# Supplementary Note: Side-Chain Replacements in a Minibinder Modelled on *Entamoeba invadens* Profilin

## The covered surface

The binder covers a face of profilin from *Entamoeba invadens* formed by two helical stretches, one near each end of the target chain, with a short loop and a strand residue at the edge. Profilins are small actin-binding proteins. All structures and outcomes here were computed from modelled interfaces; none was measured.

Target sequence: MAWEQYVDSFLLGCEKGNGGAIVGYDGLVWSCFSNANFGLTQEEAKTLAKSAAGNIENLKTVDLIVGGKKFEITHVDTEKNCATAKHEDGGLSMYKTKKTLVIGFYANNNTTPEQNAEATYHCAKYMLDLDY

Starting binder sequence: SEERRRLEAELEAYARAFAREKQALQRELDASSDPEERERIALEIQNLKDEYRPIFLYYKKRLPSDDFYRVFFRGLQ

Structure prediction before any mutation:
């Protein structure tokens, strides 16, 4: 299955600022895409996924680094298995599936935190419906 | 409604076409070792995304969010 196409959902949020990843809790990168000035790297995505593996709340205990910049957690929801974070120039949404962490990020532009979370949530939900 | 069914069918067809076109270009990129050819193919992939973006935004505005994404991701498979 070509997982690269699932991160294309982030095309809807922004022309230039969106990126995303799907990363296994074991650190295997299923897909990673970035076209922003400070893009999410595969190593950053692996670190986030491994940190979230047991419990989404574990993300509160680590430095959230995307594109070399530190993001601050803004919300964690253990019932929905998701978290959001922000930096002055952008934000992230992270949703856990059975096997992966789905990461959506945006740079400050016309994309809102809600739009980014919506796109990220739907990618994760689709994977959960397929038992991933 | 009949209009919703039509919009969903159109969206799924566009998503499927996008996925197939992108996969074909990605295979071509993966098979190339020529830096100039790789750059041209990468540009073609970006152009493809730019061409489809307004199409997908059209449907996103006209469908409930859950229906849009369900159909969009189904088409990408």
């Amino acid at each position: 299955m070509a997982w690269e196409q699932y991160v294309d959902s982030f095309l809807l949020g922004c022309e230039k600022g969106n990126g995303g990843a799907i990363v296994g809790y074991d650190g295997l990168v299923w897909s990673c895409f970035s076209n922003a000035n400070f893009g999410l790297t595969q190593e950053e995505a692996k670190t986030l996924a491994k940190s979230a593996a047991g419990n989404i709340e574990n993300l509160k205990t680590v430095d959230l680094i995307v594109g070399g910049k530190k993001f601050e957690i803004t919300h964690v929801d253990t019932e929905k298995n998701c978290a959001t974070a922000k930096h002055e120039d952008g934000g992230l949404s992270m949703y856990k599936t059975k096997k992966t962490l789905v990461i959506g990020f945006y740079a400050n532009n016309n994309t809102t935190p809600e739009q980014n979370a919506e796109a990220t949530y739907h990618c994760a939900k689709y994977m959960l419906d397929l038992d991933y | 409604s009949e209009e919703r069914r039509r919009l969903e069918a159109e969206l799924e067809a566009y998503a499927r076409a996008f996925a197939r076109e992108k996969q074909a270009l990605q295979r071509e990129l993966d098979a190339s070792s020529d830096p100039e050819e790789r750059e041209r193919i990468a540009l073609e992939i970006q152009n493809l995304k730019d061409e489809y973006r307004p199409i997908f935004l059209y449907y996103k505005k006209r469908l409930p969010s859950d229906d849009f994404y369900r159909v969009f991701f189904r088409g990408l498979q």

On the target, Y6, S9, L11 and L12 offer mostly nonpolar surface beside acidic D8, and the loop G13 to K16 follows. The second helix presents E118, A119, H122, C123 and Y126. The binder is a three-helix minibinder. Each candidate below was compared with the incumbent, the best design at that point.

## Helix 3 against the target's C-terminal helix

The first candidate was A19V/Y69L. In the binder, A19 only grazed target Q5, while Y69 lay against E118, A119 and H122. Scored A19V/Y69L. Verdict: a large predicted loss, and the incumbent stayed. The model gave no reliable placement for either new side chain. Leucine lacks tyrosine's aromatic ring and hydroxyl, which may have mattered, but the pair was not separated.

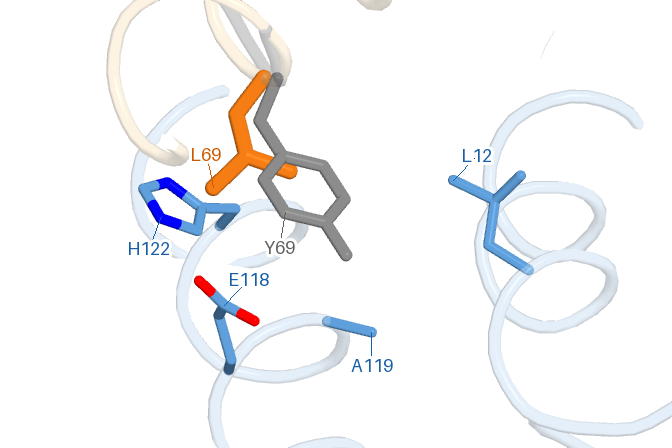
Y69L (orange) laid over the earlier pose with the old Y69 (gray), near target L12, E118, A119 and H122 (blue). Dashes in these pictures mark polar contacts in a single prediction; only those that persist from model to model count as bonds in the text.

The second candidate was K22R/F73Y. K22 formed a salt bridge with target D8, and F73 packed against Y6, S9, H122, C123 and Y126. Grafting K22R/F73Y onto the incumbent was predicted to leave its grip on the target about unchanged, so it was not carried forward. R22 kept the salt bridge and Y73 lost only S9, probably because charge and aromaticity were both preserved.

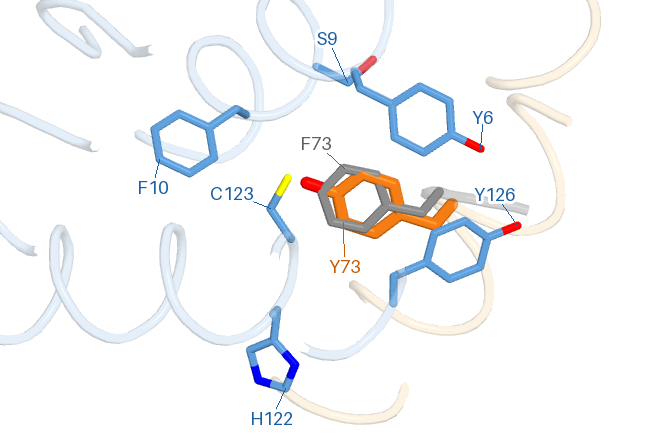
F73Y near target Y6, S9, F10, H122, C123 and Y126.

Next came K60F/Q77W. K60 paired with target E118; Q77 hydrogen-bonded to Y6 and Y126 and packed on Y126. Put simply, K60F/Q77W was predicted to make the binder stick to the target less tightly, and it was set aside. Neither new residue was placed with confidence. Phenylalanine cannot replace lysine's charge opposite E118, a plausible part of the loss.

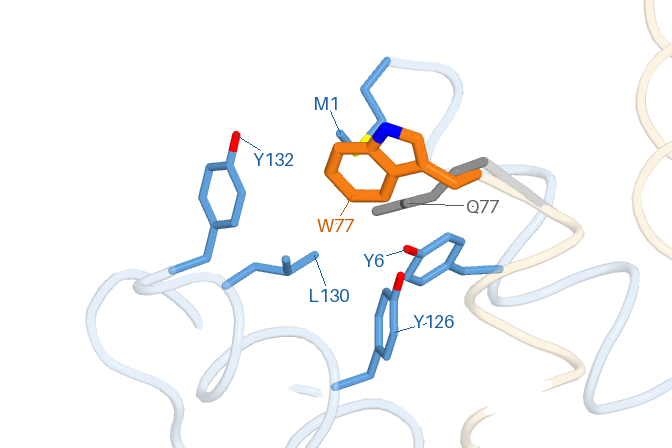
Q77W near target M1, Y6, Y126, L130 and Y132.

The following candidate was Q23R/F73L. Q23 brushed target Q5, and F73 held the five-residue patch described above. Following Q23R/F73L, the binder was predicted to bind less tightly, and the incumbent stayed. R23 gained a hydrogen bond to Q5, but L73 reached only Y6 and Y126. The smaller, non-aromatic side chain may have covered too little in this context.

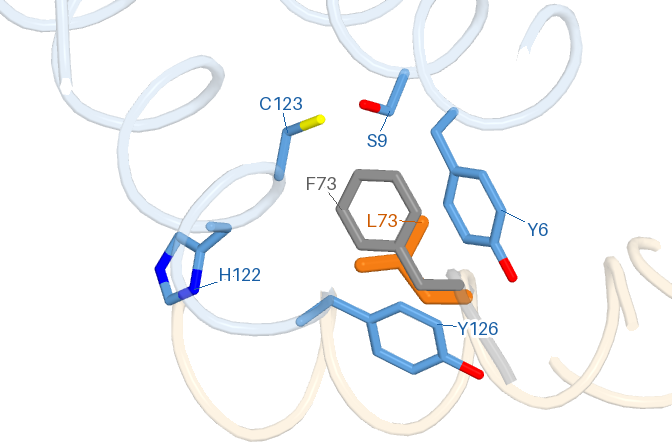
F73L near target Y6, S9, H122, C123 and Y126.

Then Y58E/Y69W was tried. Y58 had no steady target contact; Y69 still packed on E118, A119 and H122. Relative to the incumbent, Y58E/Y69W was predicted to make a better binder, and both replacements were carried forward. W69 kept the old contacts, added S9 and L12, and hydrogen-bonded to H122. Its larger aromatic surface is a likely contributor; E58 still touched nothing steadily.

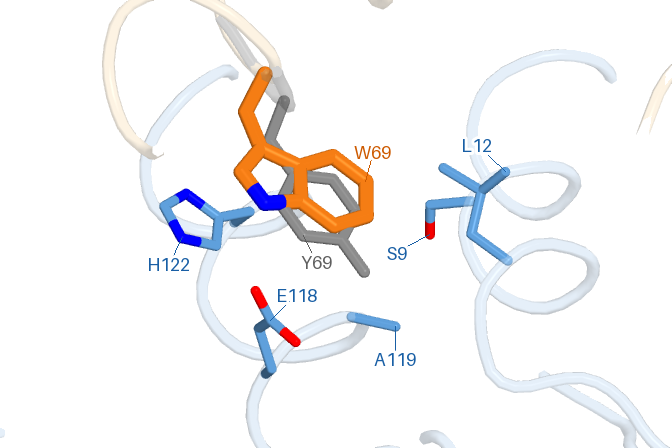
Y69W near target S9, L12, E118, A119 and H122.

## The helix 2 and helix 3 seam

F56L/K60R/F73T altered three contacting residues. F56 packed on target L12, K60 paired with E118, and F73 covered Y6, S9, H122, C123 and Y126. F56L/K60R/F73T in the binder: likely a much poorer binder than the incumbent, by prediction, so it was dropped. No dependable pose emerged. Small, polar threonine suits F73's largely nonpolar surroundings poorly, though the three effects cannot be divided.

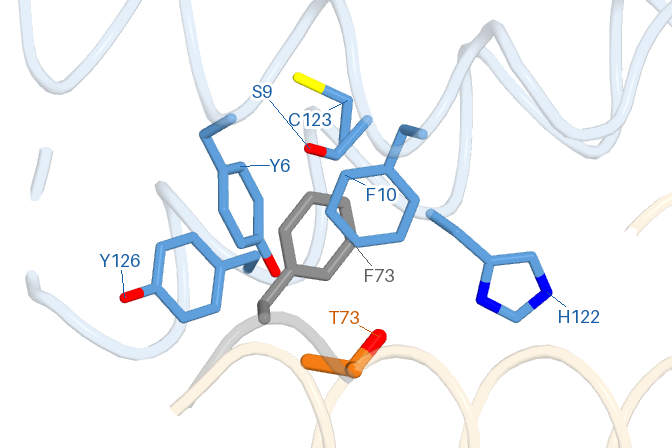
F73T near target Y6, S9, F10, H122, C123 and Y126.

The next candidate was F72Y/F73L. F72 packed on target S9 and L12, next to the F73 patch. Scored F72Y/F73L. Verdict: a predicted loss, with the incumbent retained. Y72 kept its packing and added a hydrogen bond to the backbone of D8, while L73 kept only H122 and Y126. The added polar contact apparently did not offset the reduced packing.

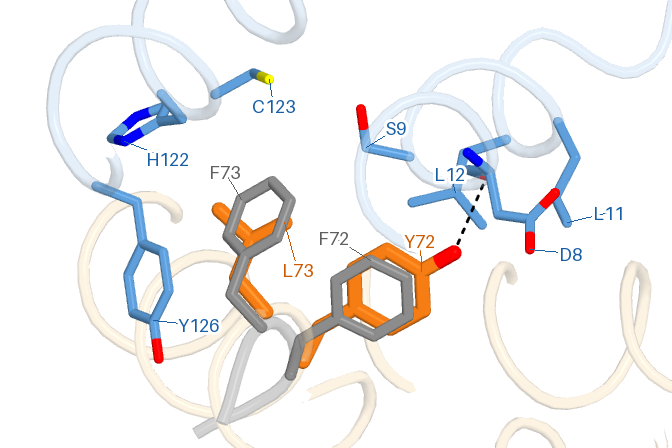
F72Y and F73L near target D8, S9, L11, L12, H122, C123 and Y126.

K60M/F68K/F73L followed. K60 paired with target E118, F68 packed on L12, and F73 filled its usual patch. Grafting K60M/F68K/F73L onto the incumbent was predicted to loosen its grip on the target greatly, and the candidate was rejected. None of the three was placed reliably. Methionine removed a charge facing E118 while K68 brought one toward nonpolar L12, a combination likely to be unfavorable.

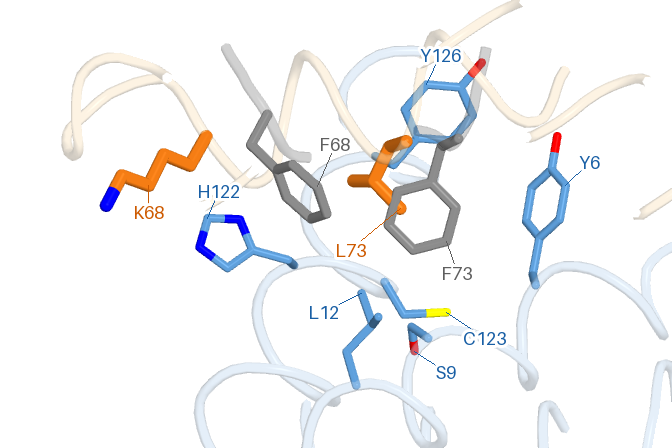
F68K and F73L laid over the earlier pose, near target Y6, S9, L12, H122, C123 and Y126.

K49R/E58Y/W69Y came next. K49 formed a salt bridge with target D8, E58 was free of steady contact, and W69 spanned S9, L12, E118, A119 and H122. Put simply, K49R/E58Y/W69Y was predicted to make the binder stick less tightly, so the incumbent stayed. R49 kept D8 and reached F33, but Y69 lost S9, L12 and the H122 hydrogen bond. The smaller aromatic side chain may explain some of the loss.

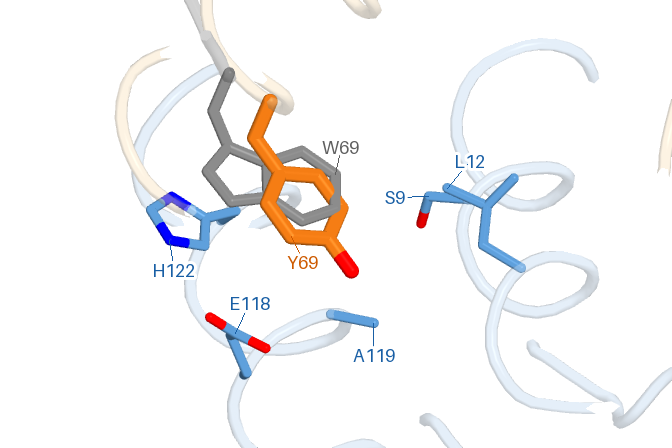
W69Y near target S9, L12, E118, A119 and H122.

## The D8 salt bridges and the leucine patch

K49R/F73L again touched both ends of the interface. K49 paired with target D8; F73 packed on Y6, S9, H122, C123 and Y126. Following K49R/F73L, the binder was predicted to bind more tightly, and both replacements were carried forward. R49 kept its salt bridge and packed on L11, L12 and F33, whereas L73 retained only Y126. Arginine's larger side chain, with its charge preserved, may have outweighed the narrower contact at 73.

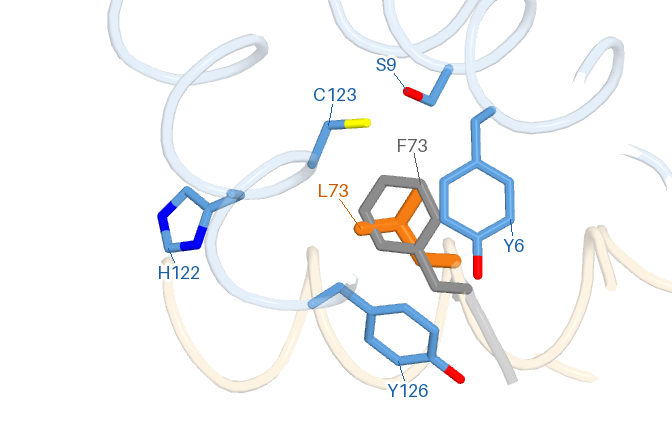
F73L near target Y6, S9, H122, C123 and Y126.

F18P/R49I was then tested. F18 packed on target D8 and L12, and R49 combined its D8 salt bridge with packing on L11, L12 and F33. Relative to the incumbent, F18P/R49I was predicted to make a far poorer binder, and neither replacement was kept. The new side chains had no trustworthy placement. Isoleucine cannot supply the positive charge opposite D8, one probable weakness of the pair.

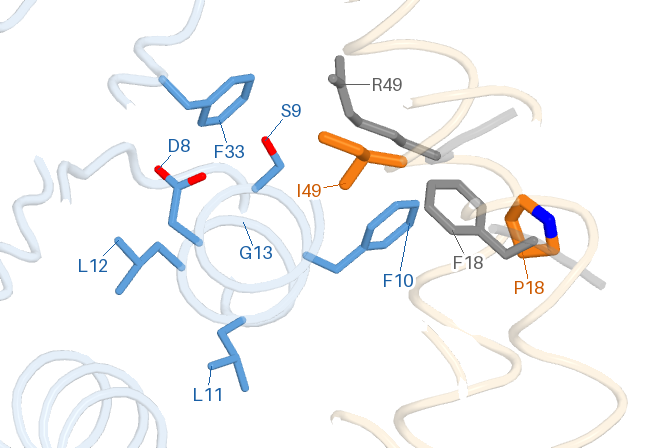
F18P and R49I near target D8, S9, F10, L11, L12, G13 and F33.

L57I/K60R/F72Y made three conservative changes. L57 packed on target G13, C14 and E15; K60 hydrogen-bonded to the G13 backbone and paired with E118; F72 packed on S9 and L12. L57I/K60R/F72Y in the binder: likely a much poorer binder than the incumbent, by prediction, so it was discarded. With no reliable pose, the contacts do not explain why such similar residues fared so badly.

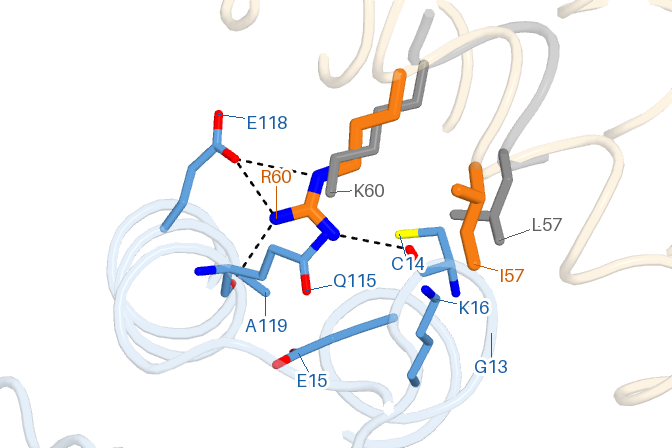
L57I and K60R near target G13, C14, E15, K16, Q115, E118 and A119.

The next candidate was F56W/R70D/L73V. F56 packed on target L12, R70 grazed Y126, and L73 packed on Y126. Scored F56W/R70D/L73V. Verdict: a large predicted loss, with no change of incumbent. W56 met C14 instead of L12, D70 had no steady contact, and V73 packed on F10 and Y126. F18 and R53 also left L12, so weaker nonpolar coverage there may have contributed.

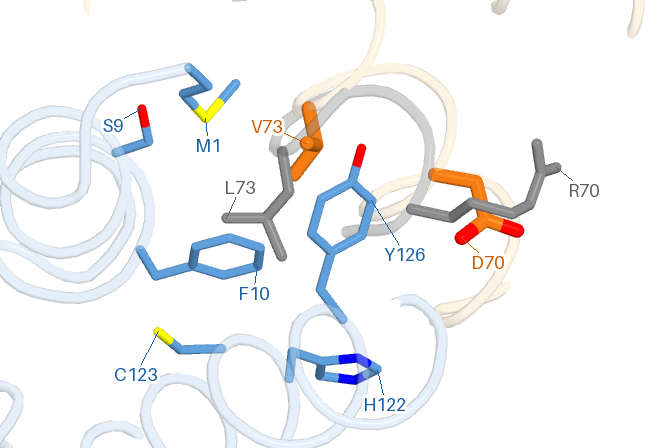
R70D and L73V near target M1, S9, F10, H122, C123 and Y126.

F56V/R74Y followed. F56 packed on target L12, and R74 on Y126. Grafting F56V/R74Y onto the incumbent was predicted to loosen its grip on the target greatly, and it went no further. V56 made only marginal contact with L12 and G13, Y74 made none that was steady, and the whole pose shifted. Valine's smaller size probably left L12 less well covered.

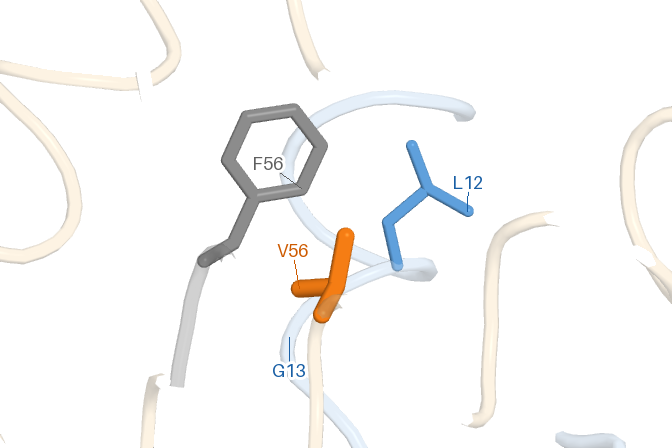
F56V near target L12 and G13.

## The chain end and the loop contacts

Q46S/D66T/Q77Y changed three polar residues. Q46 grazed target N35, D66 grazed H122, and Q77 packed on Y6 and Y126 with a hydrogen bond to Y6. Put simply, Q46S/D66T/Q77Y was predicted to make the binder stick far less tightly, and the incumbent stood. Y77 packed on Q5, Y6 and Y126 and hydrogen-bonded to the Y6 backbone, but S46 and T66 lost their light contacts. These shifts do not fully explain so large a drop.

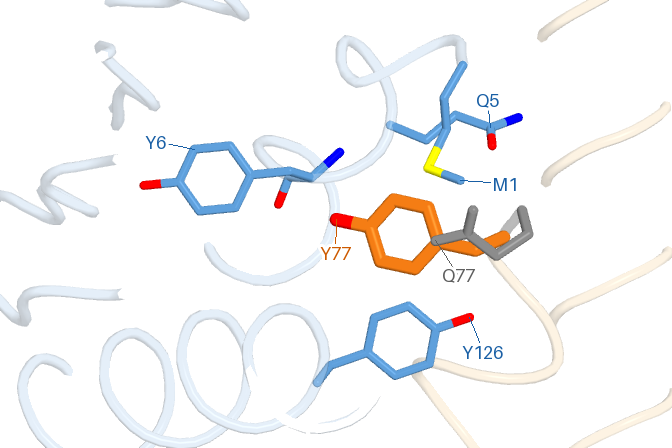
Q77Y near target M1, Q5, Y6 and Y126.

Next was L57N/Q77E. L57 packed on target G13, C14 and E15; Q77 packed on Y6 and Y126 and hydrogen-bonded to Y6. Following L57N/Q77E, the binder was predicted to bind less tightly, so neither change was retained. E77 kept its packing and hydrogen-bonded to Y126, but N57 barely met L12. Polar asparagine probably replaced leucine's packing poorly.

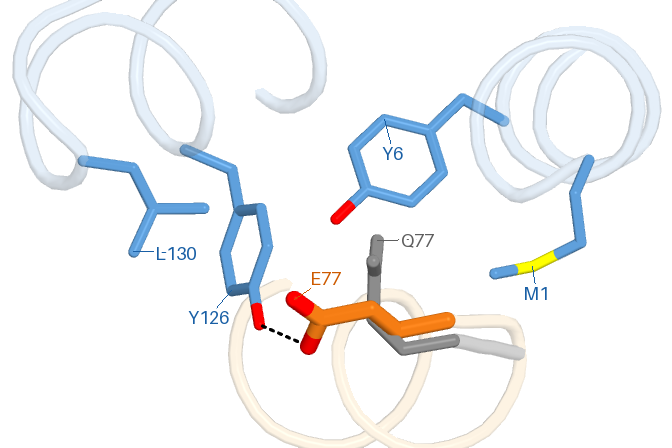
Q77E near target M1, Y6, Y126 and L130.

K22N/L73D was the following candidate. K22 paired with target D8, and L73 packed on Y126. Relative to the incumbent, K22N/L73D was predicted to make a far poorer binder, and it was abandoned. No credible pose was found for either residue. Losing the positive charge opposite D8 is a likely contributor, but L73D may have been equally costly.

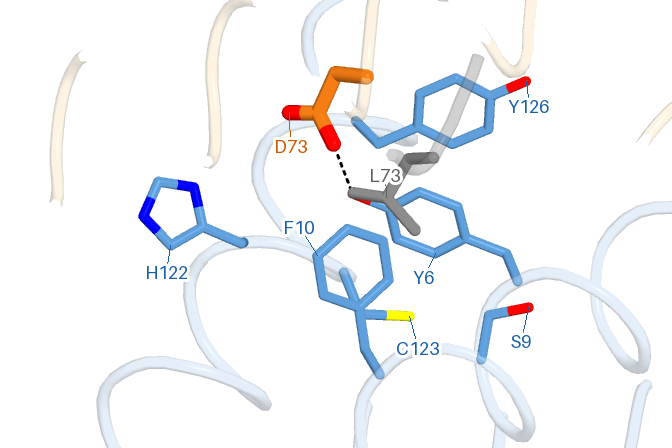
L73D near target Y6, S9, F10, H122, C123 and Y126.

Q23R/D66E/F72L came next. Q23 had no steady contact, D66 grazed target H122, and F72 packed on S9 and L12. Q23R/D66E/F72L in the binder: likely a better binder than the incumbent, by prediction, and all three replacements were carried forward. R23 grazed Q5, E66 packed on H122, and L72 kept S9. R53 gained a hydrogen bond to the C14 backbone. Glutamate's greater length, with the same charge, may have helped it reach H122.

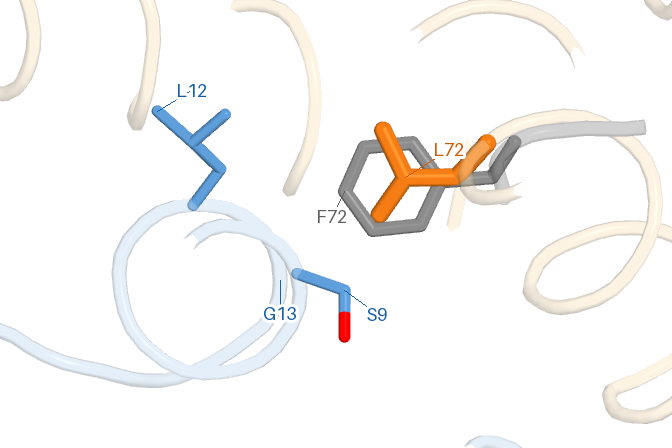
F72L near target S9, L12 and G13.

The last candidate was E21Q/S65A. E21 had no steady contact, while S65 hydrogen-bonded to target E118 and H122. Scored E21Q/S65A. Verdict: neutral by prediction, so the incumbent was kept. A65 only grazed E118 and H122, as expected without a hydroxyl, while W69 gained packing and a hydrogen bond to E118. That gain may have offset the loss.

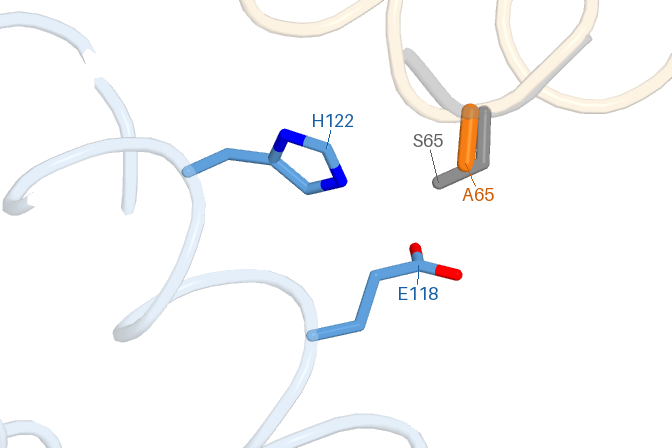
S65A near target E118 and H122.

## The final interface

The overall best was the design carrying Q23R, K49R, Y58E, D66E, Y69W, F72L and F73L, predicted to be a far better binder than the start.

Final binder sequence: SEERRRLEAELEAYARAFAREKRALQRELDASSDPEERERIALEIQNLRDEYRPIFLEYKKRLPSEDFWRVLLRGLQ

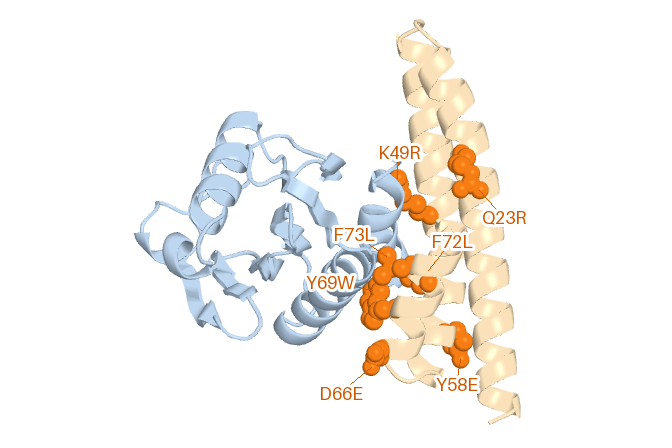
The whole final complex, with profilin in pale blue, the binder in pale orange, and the side chains that differ from the start as orange spheres.

## What this target wants from a binder

The predictions favor a positive charge facing target D8: lysine or arginine at binder position 22, and arginine at 49, where it also packs on L11 and L12. Lysine at 60 is favored near G13 and E118; phenylalanine, methionine and even arginine there appeared only in losing combinations.

A broad aromatic residue suits position 69, where tryptophan spans S9 to H122. Phenylalanine at 56 and leucine at 57 are the favored nonpolar partners for L12 and the G13–C14 loop. Position 73 depends on context: leucine lost in some combinations and won beside R49, while threonine, valine and aspartate appeared only in losing sets. At 72, leucine belonged to a winning set and tyrosine only to losing ones.

Glutamate at 66 and glutamine at 77 are the choices to keep near H122 and Y6, whereas S65 seems replaceable. The predictions advise against removing charge opposite D8 or trimming the packing around L12. Because every candidate combined replacements, these remain preferences for whole sets, not proven effects of single residues.